A tyrosine on one helix of the target, a bacterial DUF3795 domain-containing protein, lay against the first turns of the second helix of a 71-residue minibinder. Around it were histidines, further tyrosines and a scattering of lysines and arginines, some within reach of the binder's third helix. All structures and outcomes described here were computed, and none was measured.

Target sequence: MRIGSIDIEMFAPCGMNCTVCYKHCHTRKIQKPCSGCMQENKSKPVHCRKCRIKDCVQLKEITYCYQCGDFPCRLIRNLEKSYNSRYEESLVENSEIVREEGICNFLKIHSARYTCMECGGIVSLHDKVCTECGKRTR

Starting binder, the initial lead: SPESAEVRRALARVRELAADKDDKADLSMLEMAFDLLKGNGDDTPEQLRDLAAFAREVIAELEKQRREAAQ

In silico complex, binder last:
């Protein structure tokens, strides 16, 4: 998959960029790719359909966790630890950038960091492998 | 506890099925999903039963994918 036009709905409530999510961009391995966390559950992998974070923002009638007075709450801190250790990514930092610079600018800059230098394909955040050419970038 | 043991068995099965697919990224994302649902060691029996039920849903989906890949 290649990066197209910026879609602000690809910014998830938790701070994830769905454009570079393995379940969205790895179209050669994923028969029915996820359309993003902001979309209907039908398009989501089974393990994302019960995400407590997306349900929490809906219950609180907000769109993003950074809009919550408790941010970063225990749920966000737990997910943050996992993203820090597994992928060297910070969802809290992503949300702070969005708060300061806006969603469109964040998605543009963040997605550019996940562009394969060999072929221009999207590099999946979760395995650091280009979804077009298969090169592992680390 | 019996609920904790059930969760451990279900997660072990999830790992086994995901390893058969040879898809480390998928396994990593599944493990994060379970971490998000469980507490920090203070889960009630009800919370543990819900987590086990969620794990069984994931197992069923992985088994379905395995059957479809074998066709």
């Amino acid at each position: 998959m290649r990066i197209g036009s910026i879609d602000i709905e690809m910014f998830a409530p938790c701070g994830m960029n769905c454009t570079v999510c393995y379940k969205h961009c790895h179209t050669r391995k994923i028969q029915k790719p996820c359309s993003g966390c902001m979309q209907e559950n039908k398009s989501k992998p089974v393990h994302c359909r019960k995400c407590r974070i997306k349900d929490c923002v809906q219950l609180k009638e907000i769109t993003y966790c950074y809009q919550c007075g408790d941010f970063p709450c225990r749920l966000i801190r737990n997910l943050e630890k996992s993203y820090n250790s597994r992928y060297e990514e910070s969802l809290v930092e992503n949300s702070e950038i969005v708060r300061e610079e806006g969603i469109c600018n964040f998605l543009k800059i963040h997605s550019a960091r996940y562009t394969c230098m060999e072929c221009g394909g999207i590099v999946s955040l979760h395995d650091k492998v280009c979804t077009e050419c298969g090169k592992r970038t680390r | 506890s019996p609920e904790s043991a059930e969760v451990r068995r279900a997660l072990a099965r999830v790992r086994e099925l995901a390893a058969d697919k040879d898809d480390k990224a998928d396994l990593s994302m599944l493990e994060m999903a379970f971490d998000l649902l469980k507490g920090n060691g203070d889960d009630t029996p009800e919370q543990l039963r819900d987590l086990a039920a969620f794990a069984r849903e994931v197992i069923a989906e992985l088994e379905k994918q395995r059957r479809e890949a074998a066709q």

The first variant paired the swaps A25I and F54A. In binder helix 2, A25 had rested against target Y22, H126 and D127; in helix 3, F54 had met target H47 and K50. The predicted effect was strongly negative, and no reliable pose emerged. Isoleucine may have crowded a tight spot, although either swap could have been responsible.

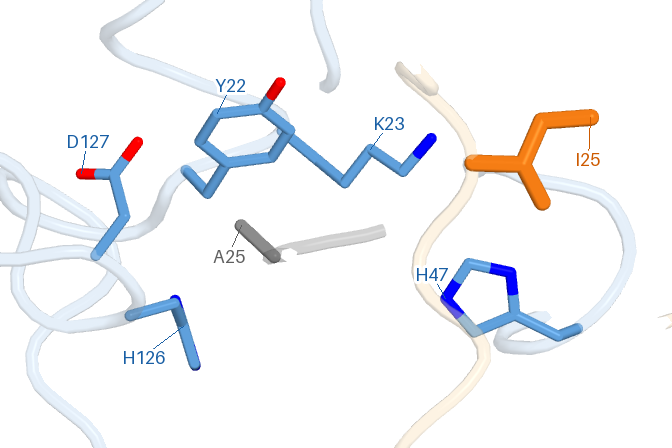
A25I on the earlier pose near target Y22, H126 and D127, with the old side chain gray, the new one orange and target residues blue. Dashes in these pictures mark polar contacts in a single prediction; the text counts only contacts that most of the models share.

A25F put a ring at the same position, beside target Y22 and H126, while K38R changed a helix 2 residue with no lasting contact. This variant scored below the start and could not be placed with confidence. Bulk at position 25 was again a plausible cause.

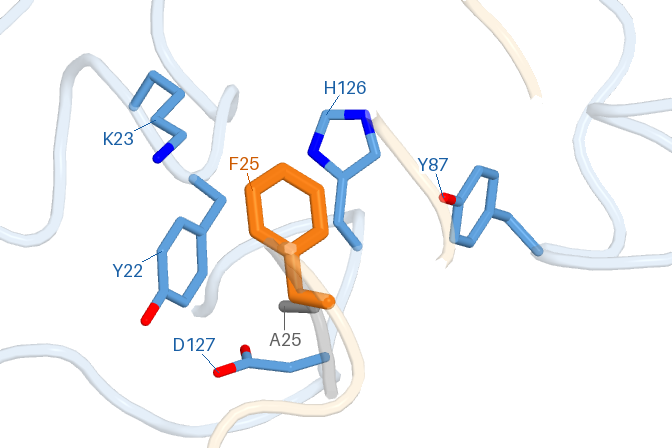
A25F beside target Y22, H126 and D127.

E31V removed a helix 2 salt bridge to target R86, and V58T altered a helix 3 residue that grazed target V46. Together they were predicted to impair binding. The pose was uncertain, so contacts offered no explanation.

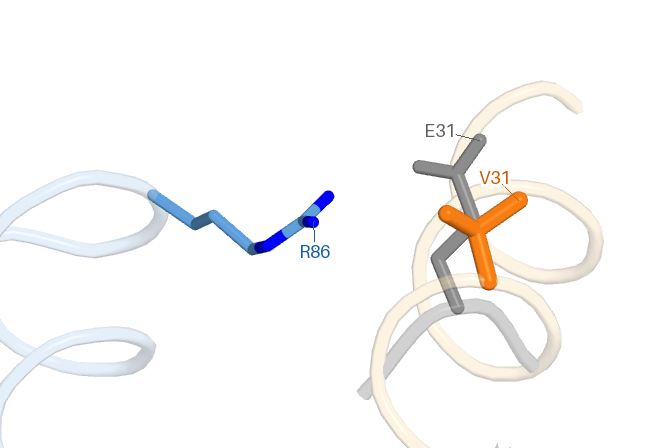
E31V with target R86.

Next came D22F and S28V, both in helix 2. Binder D22 had lacked a steady partner, whereas S28 had hydrogen-bonded to target R86 and Y87. The result was a predicted gain, and this variant became the current lead. F22 only brushed target V46, and V28 leaned on target R86. Farther along, the binder's backbone gained hydrogen bonds to target R74 and N78, while its E31 and E57 lost salt bridges. The benefit may have come from the helix settling differently.

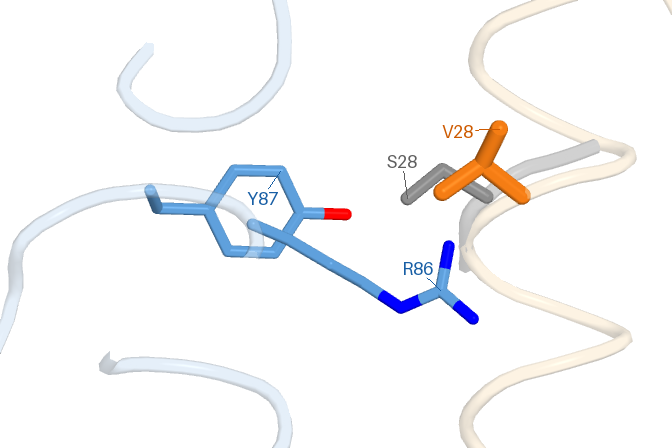
S28V beside target R86 and Y87.

L36F, L37F and K38E changed the far end of helix 2. L36 had nestled against target I53, L75 and L79, L37 had lain on target R52, and the K38 backbone had bonded to target N78. By the model, this variant was much less likely to bind, and it had no dependable pose. Two rigid rings perhaps fitted poorly where the leucines had been.

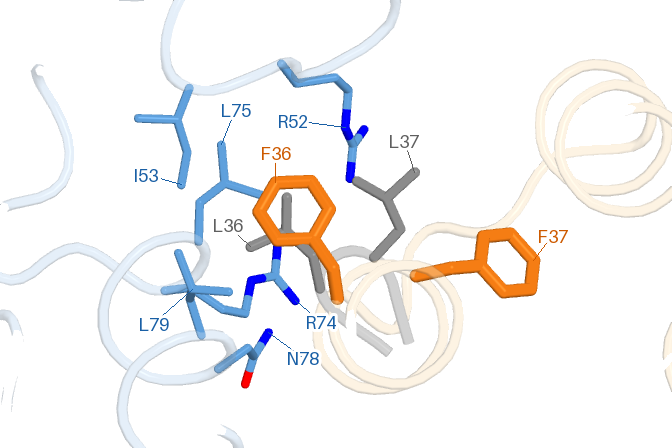
L36F and L37F among target R52, I53, L75 and L79.

M29T, A33N and E57W were made together. M29 had touched target Y22, K23 and H126, A33 had faced target H47, and E57 had formed a salt bridge with target R52. A large predicted loss followed, with no clear placement. Threonine may have been too short to replace methionine among the target's rings.

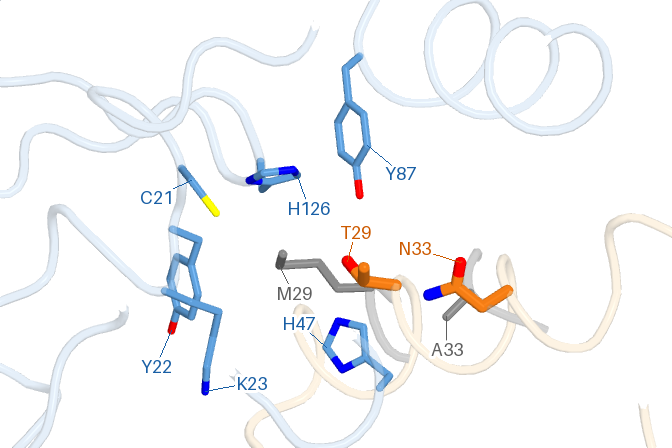
M29T and A33N on the earlier pose, near target Y22, H47 and H126.

K21P replaced a lysine without steady contacts at the start of helix 2, and F54E replaced the ring lying on target H47, K50 and R52. The pair scored far above the current lead and was carried forward. In a shifted pose, P21 sat against target D127 and V129, while E54 hydrogen-bonded to the backbone of target V46 and H47 and to the H47 side chain. Binder F22 now reached target Y22 and H26. A carboxylate can accept bonds from backbone amides, and proline suits a helix's first turn, so both swaps may have helped.

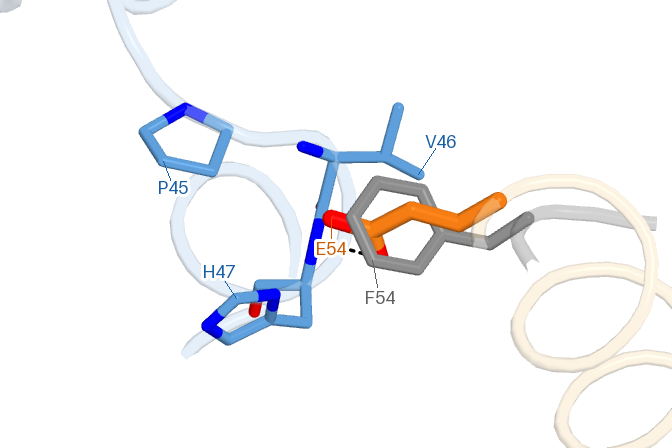
F54E by target P45, V46 and H47, with the old binder laid onto the new pose.

M29V shortened the side chain amid target Y22, H47 and H126, and E54K reversed the charge facing target V46 and H47. These swaps were predicted to impair binding severely, and the pose was unresolved. Lysine cannot accept hydrogen bonds as glutamate does, and valine probably left a gap.

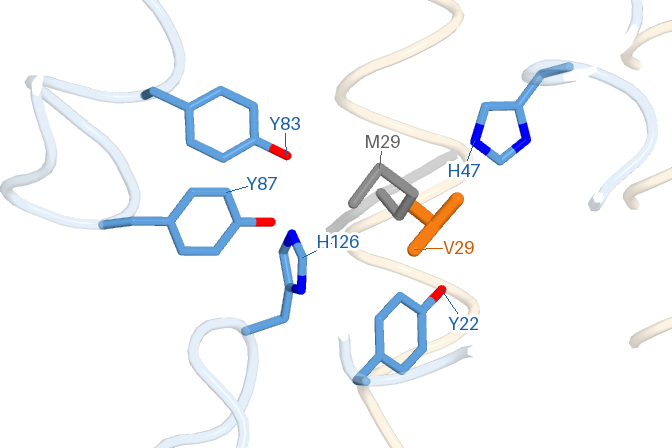
M29V on the earlier pose, amid target Y22, H47 and H126.

Another variant combined D26Q, A33Y and the loop swap G41E. D26 had hydrogen-bonded to target Y22 and paired with target K23, A33 had touched target H47, and G41 had skimmed target R74. Predicted binding was essentially unchanged, so the current lead stayed. Q26 hydrogen-bonded to target K23, and Y33 still met target H47, suggesting some latitude at both positions.

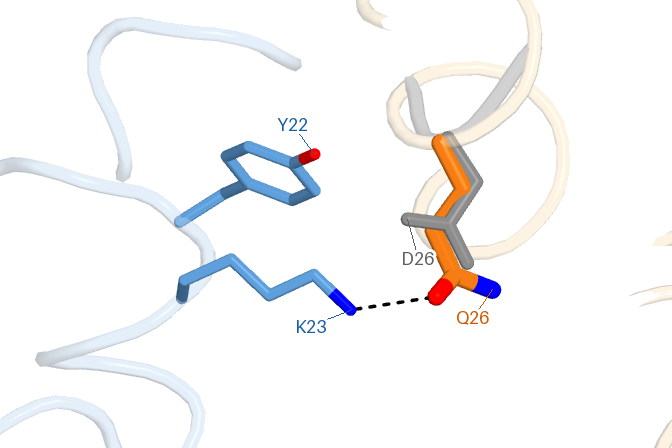
D26Q with target Y22 and K23.

F22S removed a ring from target Y22, H26, K29 and I30. With it came L11F, away from the interface in helix 1, and G39L, where the backbone had bonded to target R74 and N78. The predicted effect was negative. S22 made hydrogen bonds to target H26 and D127, but these apparently did not repay the lost packing. L39 also gave up the bond to target N78.

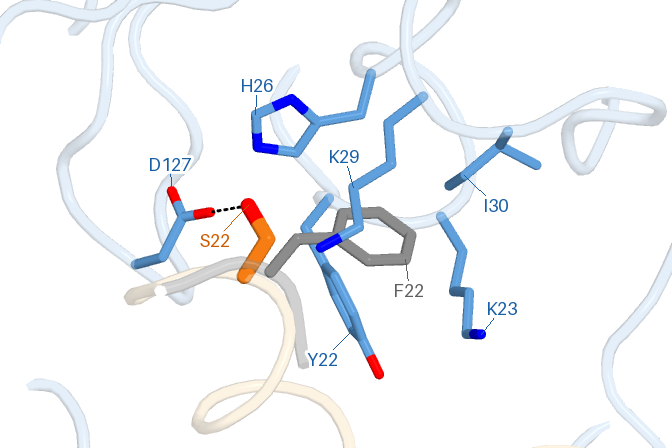
F22S near target Y22, H26, K29, I30 and D127.

V28S, M29F and G39E all fell in helix 2. V28 had rested on target R86 and Y87, M29 on target Y22, H47 and H126, and G39 had bonded to target R74 and N78. The combination was predicted to improve binding and became the current lead. S28 recovered its hydrogen bonds, F29 added target C48 to methionine's partners, and E39 kept only the backbone bond to target R74. Phenylalanine plausibly filled the aromatic pocket more fully, though its share was not isolated.

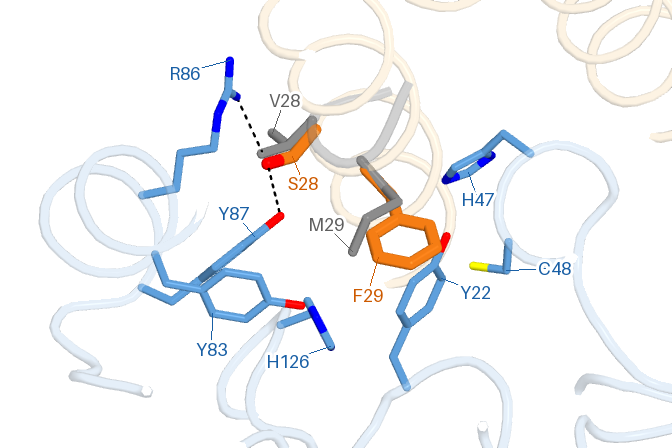
M29F and V28S with target Y22, H47, C48, R86 and Y87.

F22D, S28A and A33E respectively changed the ring near target H26, the serine bonded to target R86 and Y87, and the alanine on target H47. The variant scored far below the current lead. It adopted a different pose, with D22 bonding to the backbone of target Q31 and K32, and E33 pairing with target R86. The new charges may have favored a poorer arrangement once the old contacts were gone.

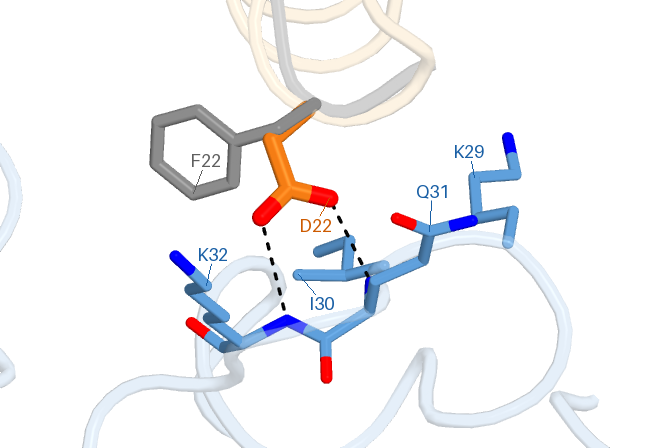
F22D near target I30, Q31 and K32, with the old binder laid onto the new pose.

F22T and S28W again replaced the ring by target H26 and the serine by target R86. They brought a predicted loss. T22 hydrogen-bonded to target H26 and D127 but did not reach target Y22 or I30, and W28 made only glancing contacts. Reduced packing and the missing serine bonds could both have mattered.

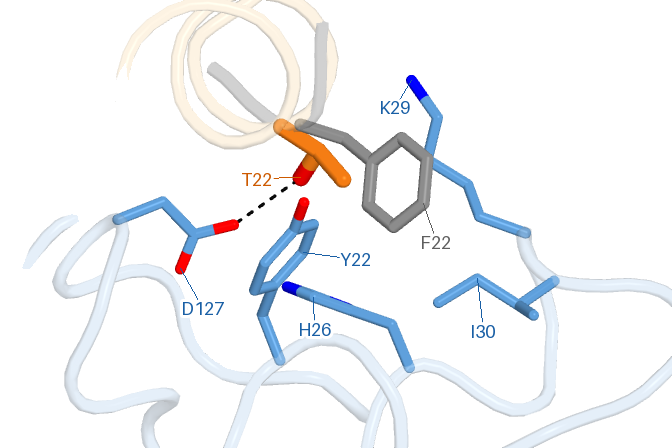
F22T beside target H26, K29 and D127.

D26F, M32D and E39K spanned most of helix 2. D26 had engaged target Y22 and K23, M32 had lain across target S82, Y83, R86 and Y87, and the E39 backbone had bonded to target R74. The model rated binding far less likely and gave no trustworthy pose. Burying a charge in methionine's place was probably costly, as may have been the loss of polar contacts at position 26.

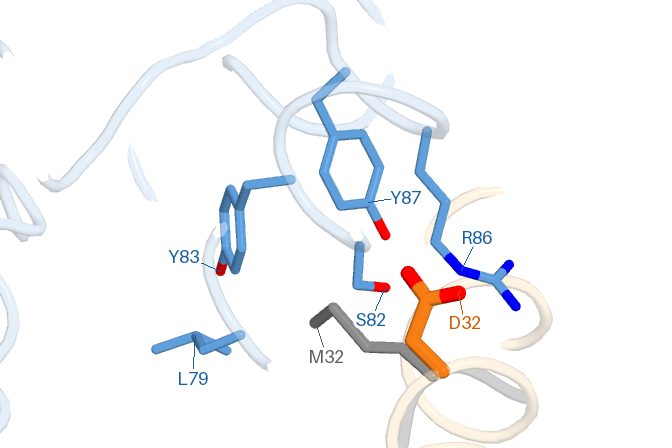
M32D on the earlier pose, against target S82, Y83, R86 and Y87.

P21N replaced the proline on target D127 and V129, and E39W the glutamate whose backbone bonded to target R74. This variant scored about level with the current lead and was not kept. N21 hydrogen-bonded to target R136, and W39 lay against target N78 and K81. Binder S28 and E54 each lost a hydrogen bond, which perhaps offset the additions.

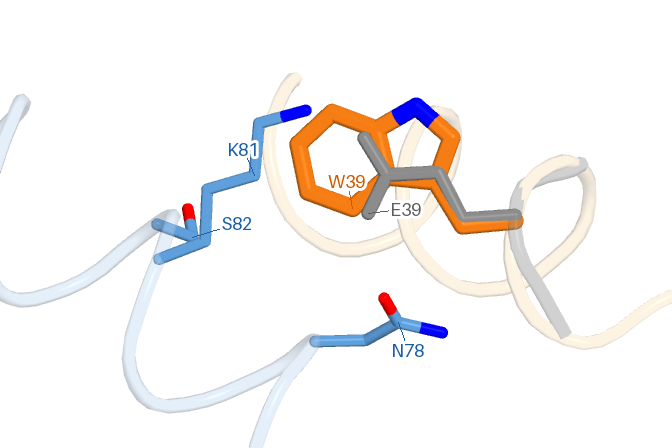
E39W alongside target N78, K81 and S82.

A25I returned, now with D35N. A25 had sat against target Y22 and H126, and D35 had formed a salt bridge with target R86. The predicted loss was large. I25 kept those neighbors and added target D127, but binder P21 lost its packing and N35 hardly reached target R86. Isoleucine may have wedged the helix's start away, while the neutral amide gave up a charge attraction.

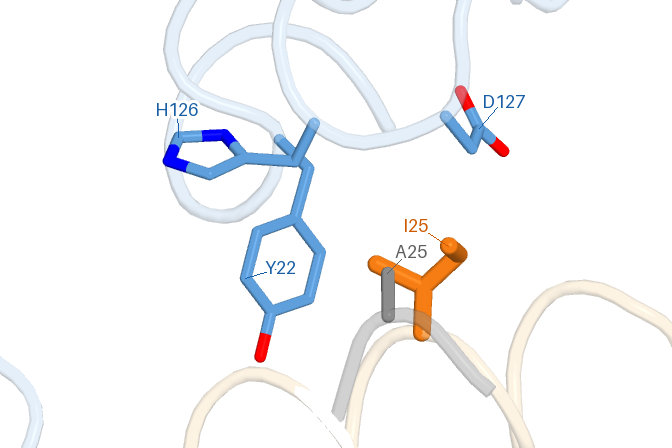
A25I against target Y22, H126 and D127.

F22E put a charge in place of the ring on target Y22, H26, K29 and I30, and E54T shortened the residue bonded to target V46 and H47. The effect on predicted binding was sharply negative. E22 retained only target H26 and K29, and T54 scarcely met its partners, probably being too short to reproduce glutamate's bonds.

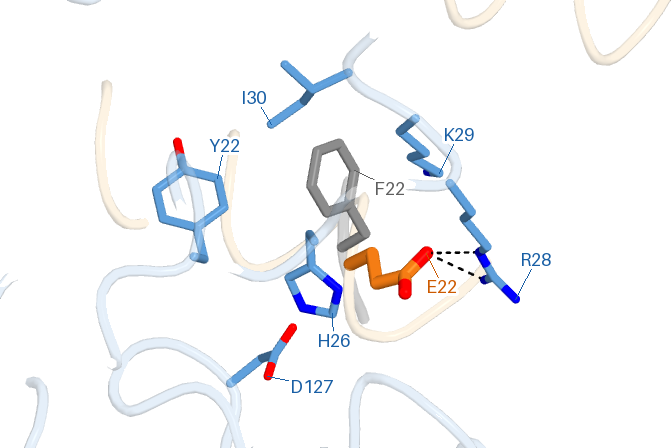
F22E among target Y22, H26, K29 and I30.

F29W enlarged the ring between target Y22, H47, C48 and H126, while N40E changed a helix 2 residue that touched target L75 and bonded to target N78. The pair scored below the current lead. W29 kept its neighbors and added a hydrogen bond to target H47, but E40 lost the bond to target N78, and E54 its bond to the target V46 backbone. Tryptophan may have been oversized, though N40E could equally explain the result.

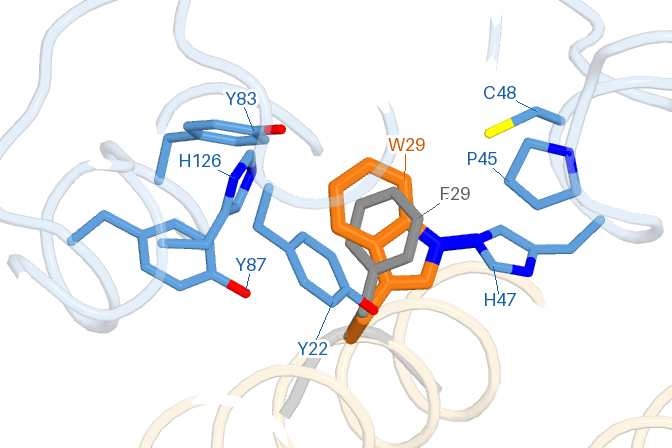
F29W surrounded by target Y22, H47, C48 and H126.

D26E lengthened the acid facing target Y22 and K23, and F29M restored methionine where the ring had met target Y22, H47, C48 and H126. The predicted effect was neutral, leaving the current lead in place. E26 preserved aspartate's interactions, and M29 lost only target C48. Unless E26 compensated, phenylalanine and methionine seemed similarly suited to this pocket.

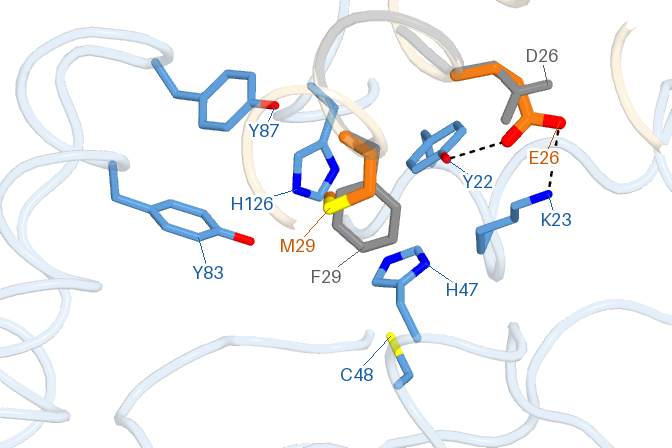
F29M and D26E with target Y22, K23, H47, C48 and H126.

The best design overall was the variant that introduced V28S, M29F and G39E. It scored far above the start, with a confidently predicted interface, and differed from it by K21P, D22F, M29F, G39E and F54E.

Its sequence: SPESAEVRRALARVRELAADPFDKADLSFLEMAFDLLKENGDDTPEQLRDLAAEAREVIAELEKQRREAAQ

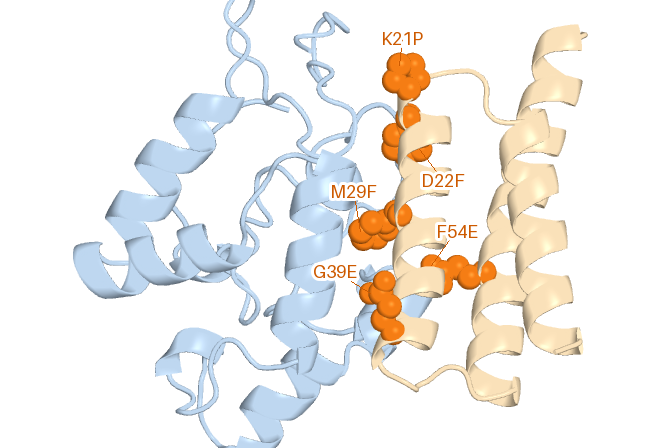
The whole final complex, with the target pale blue, the binder pale orange and side chains that differ from the start as orange spheres.

The predictions favored a binder whose helix 2 laid nonpolar side chains along the target, although swaps always came in groups and individual roles remained inferences. The preferred residues were phenylalanine at 22 against target Y22, H26, K29 and I30, a small alanine at 25, phenylalanine or methionine at 29 between target Y22, H47 and H126, and methionine at 32 beside target Y83 and Y87.

Polar contacts framed that core: an acid or glutamine at binder 26 for target K23, serine at 28 and aspartate at 35 for target R86, and glutamate at 54 for the backbone of target V46 and H47. Valine was also tolerated at binder 28, and positions 21 and 39 accepted quite different residues. The predictions argued against variants with bulk at 25, small polar or acidic residues at 22, short branched ones at 29, a charge at 32, paired rings at 36 and 37, or alanine, threonine or lysine at 54.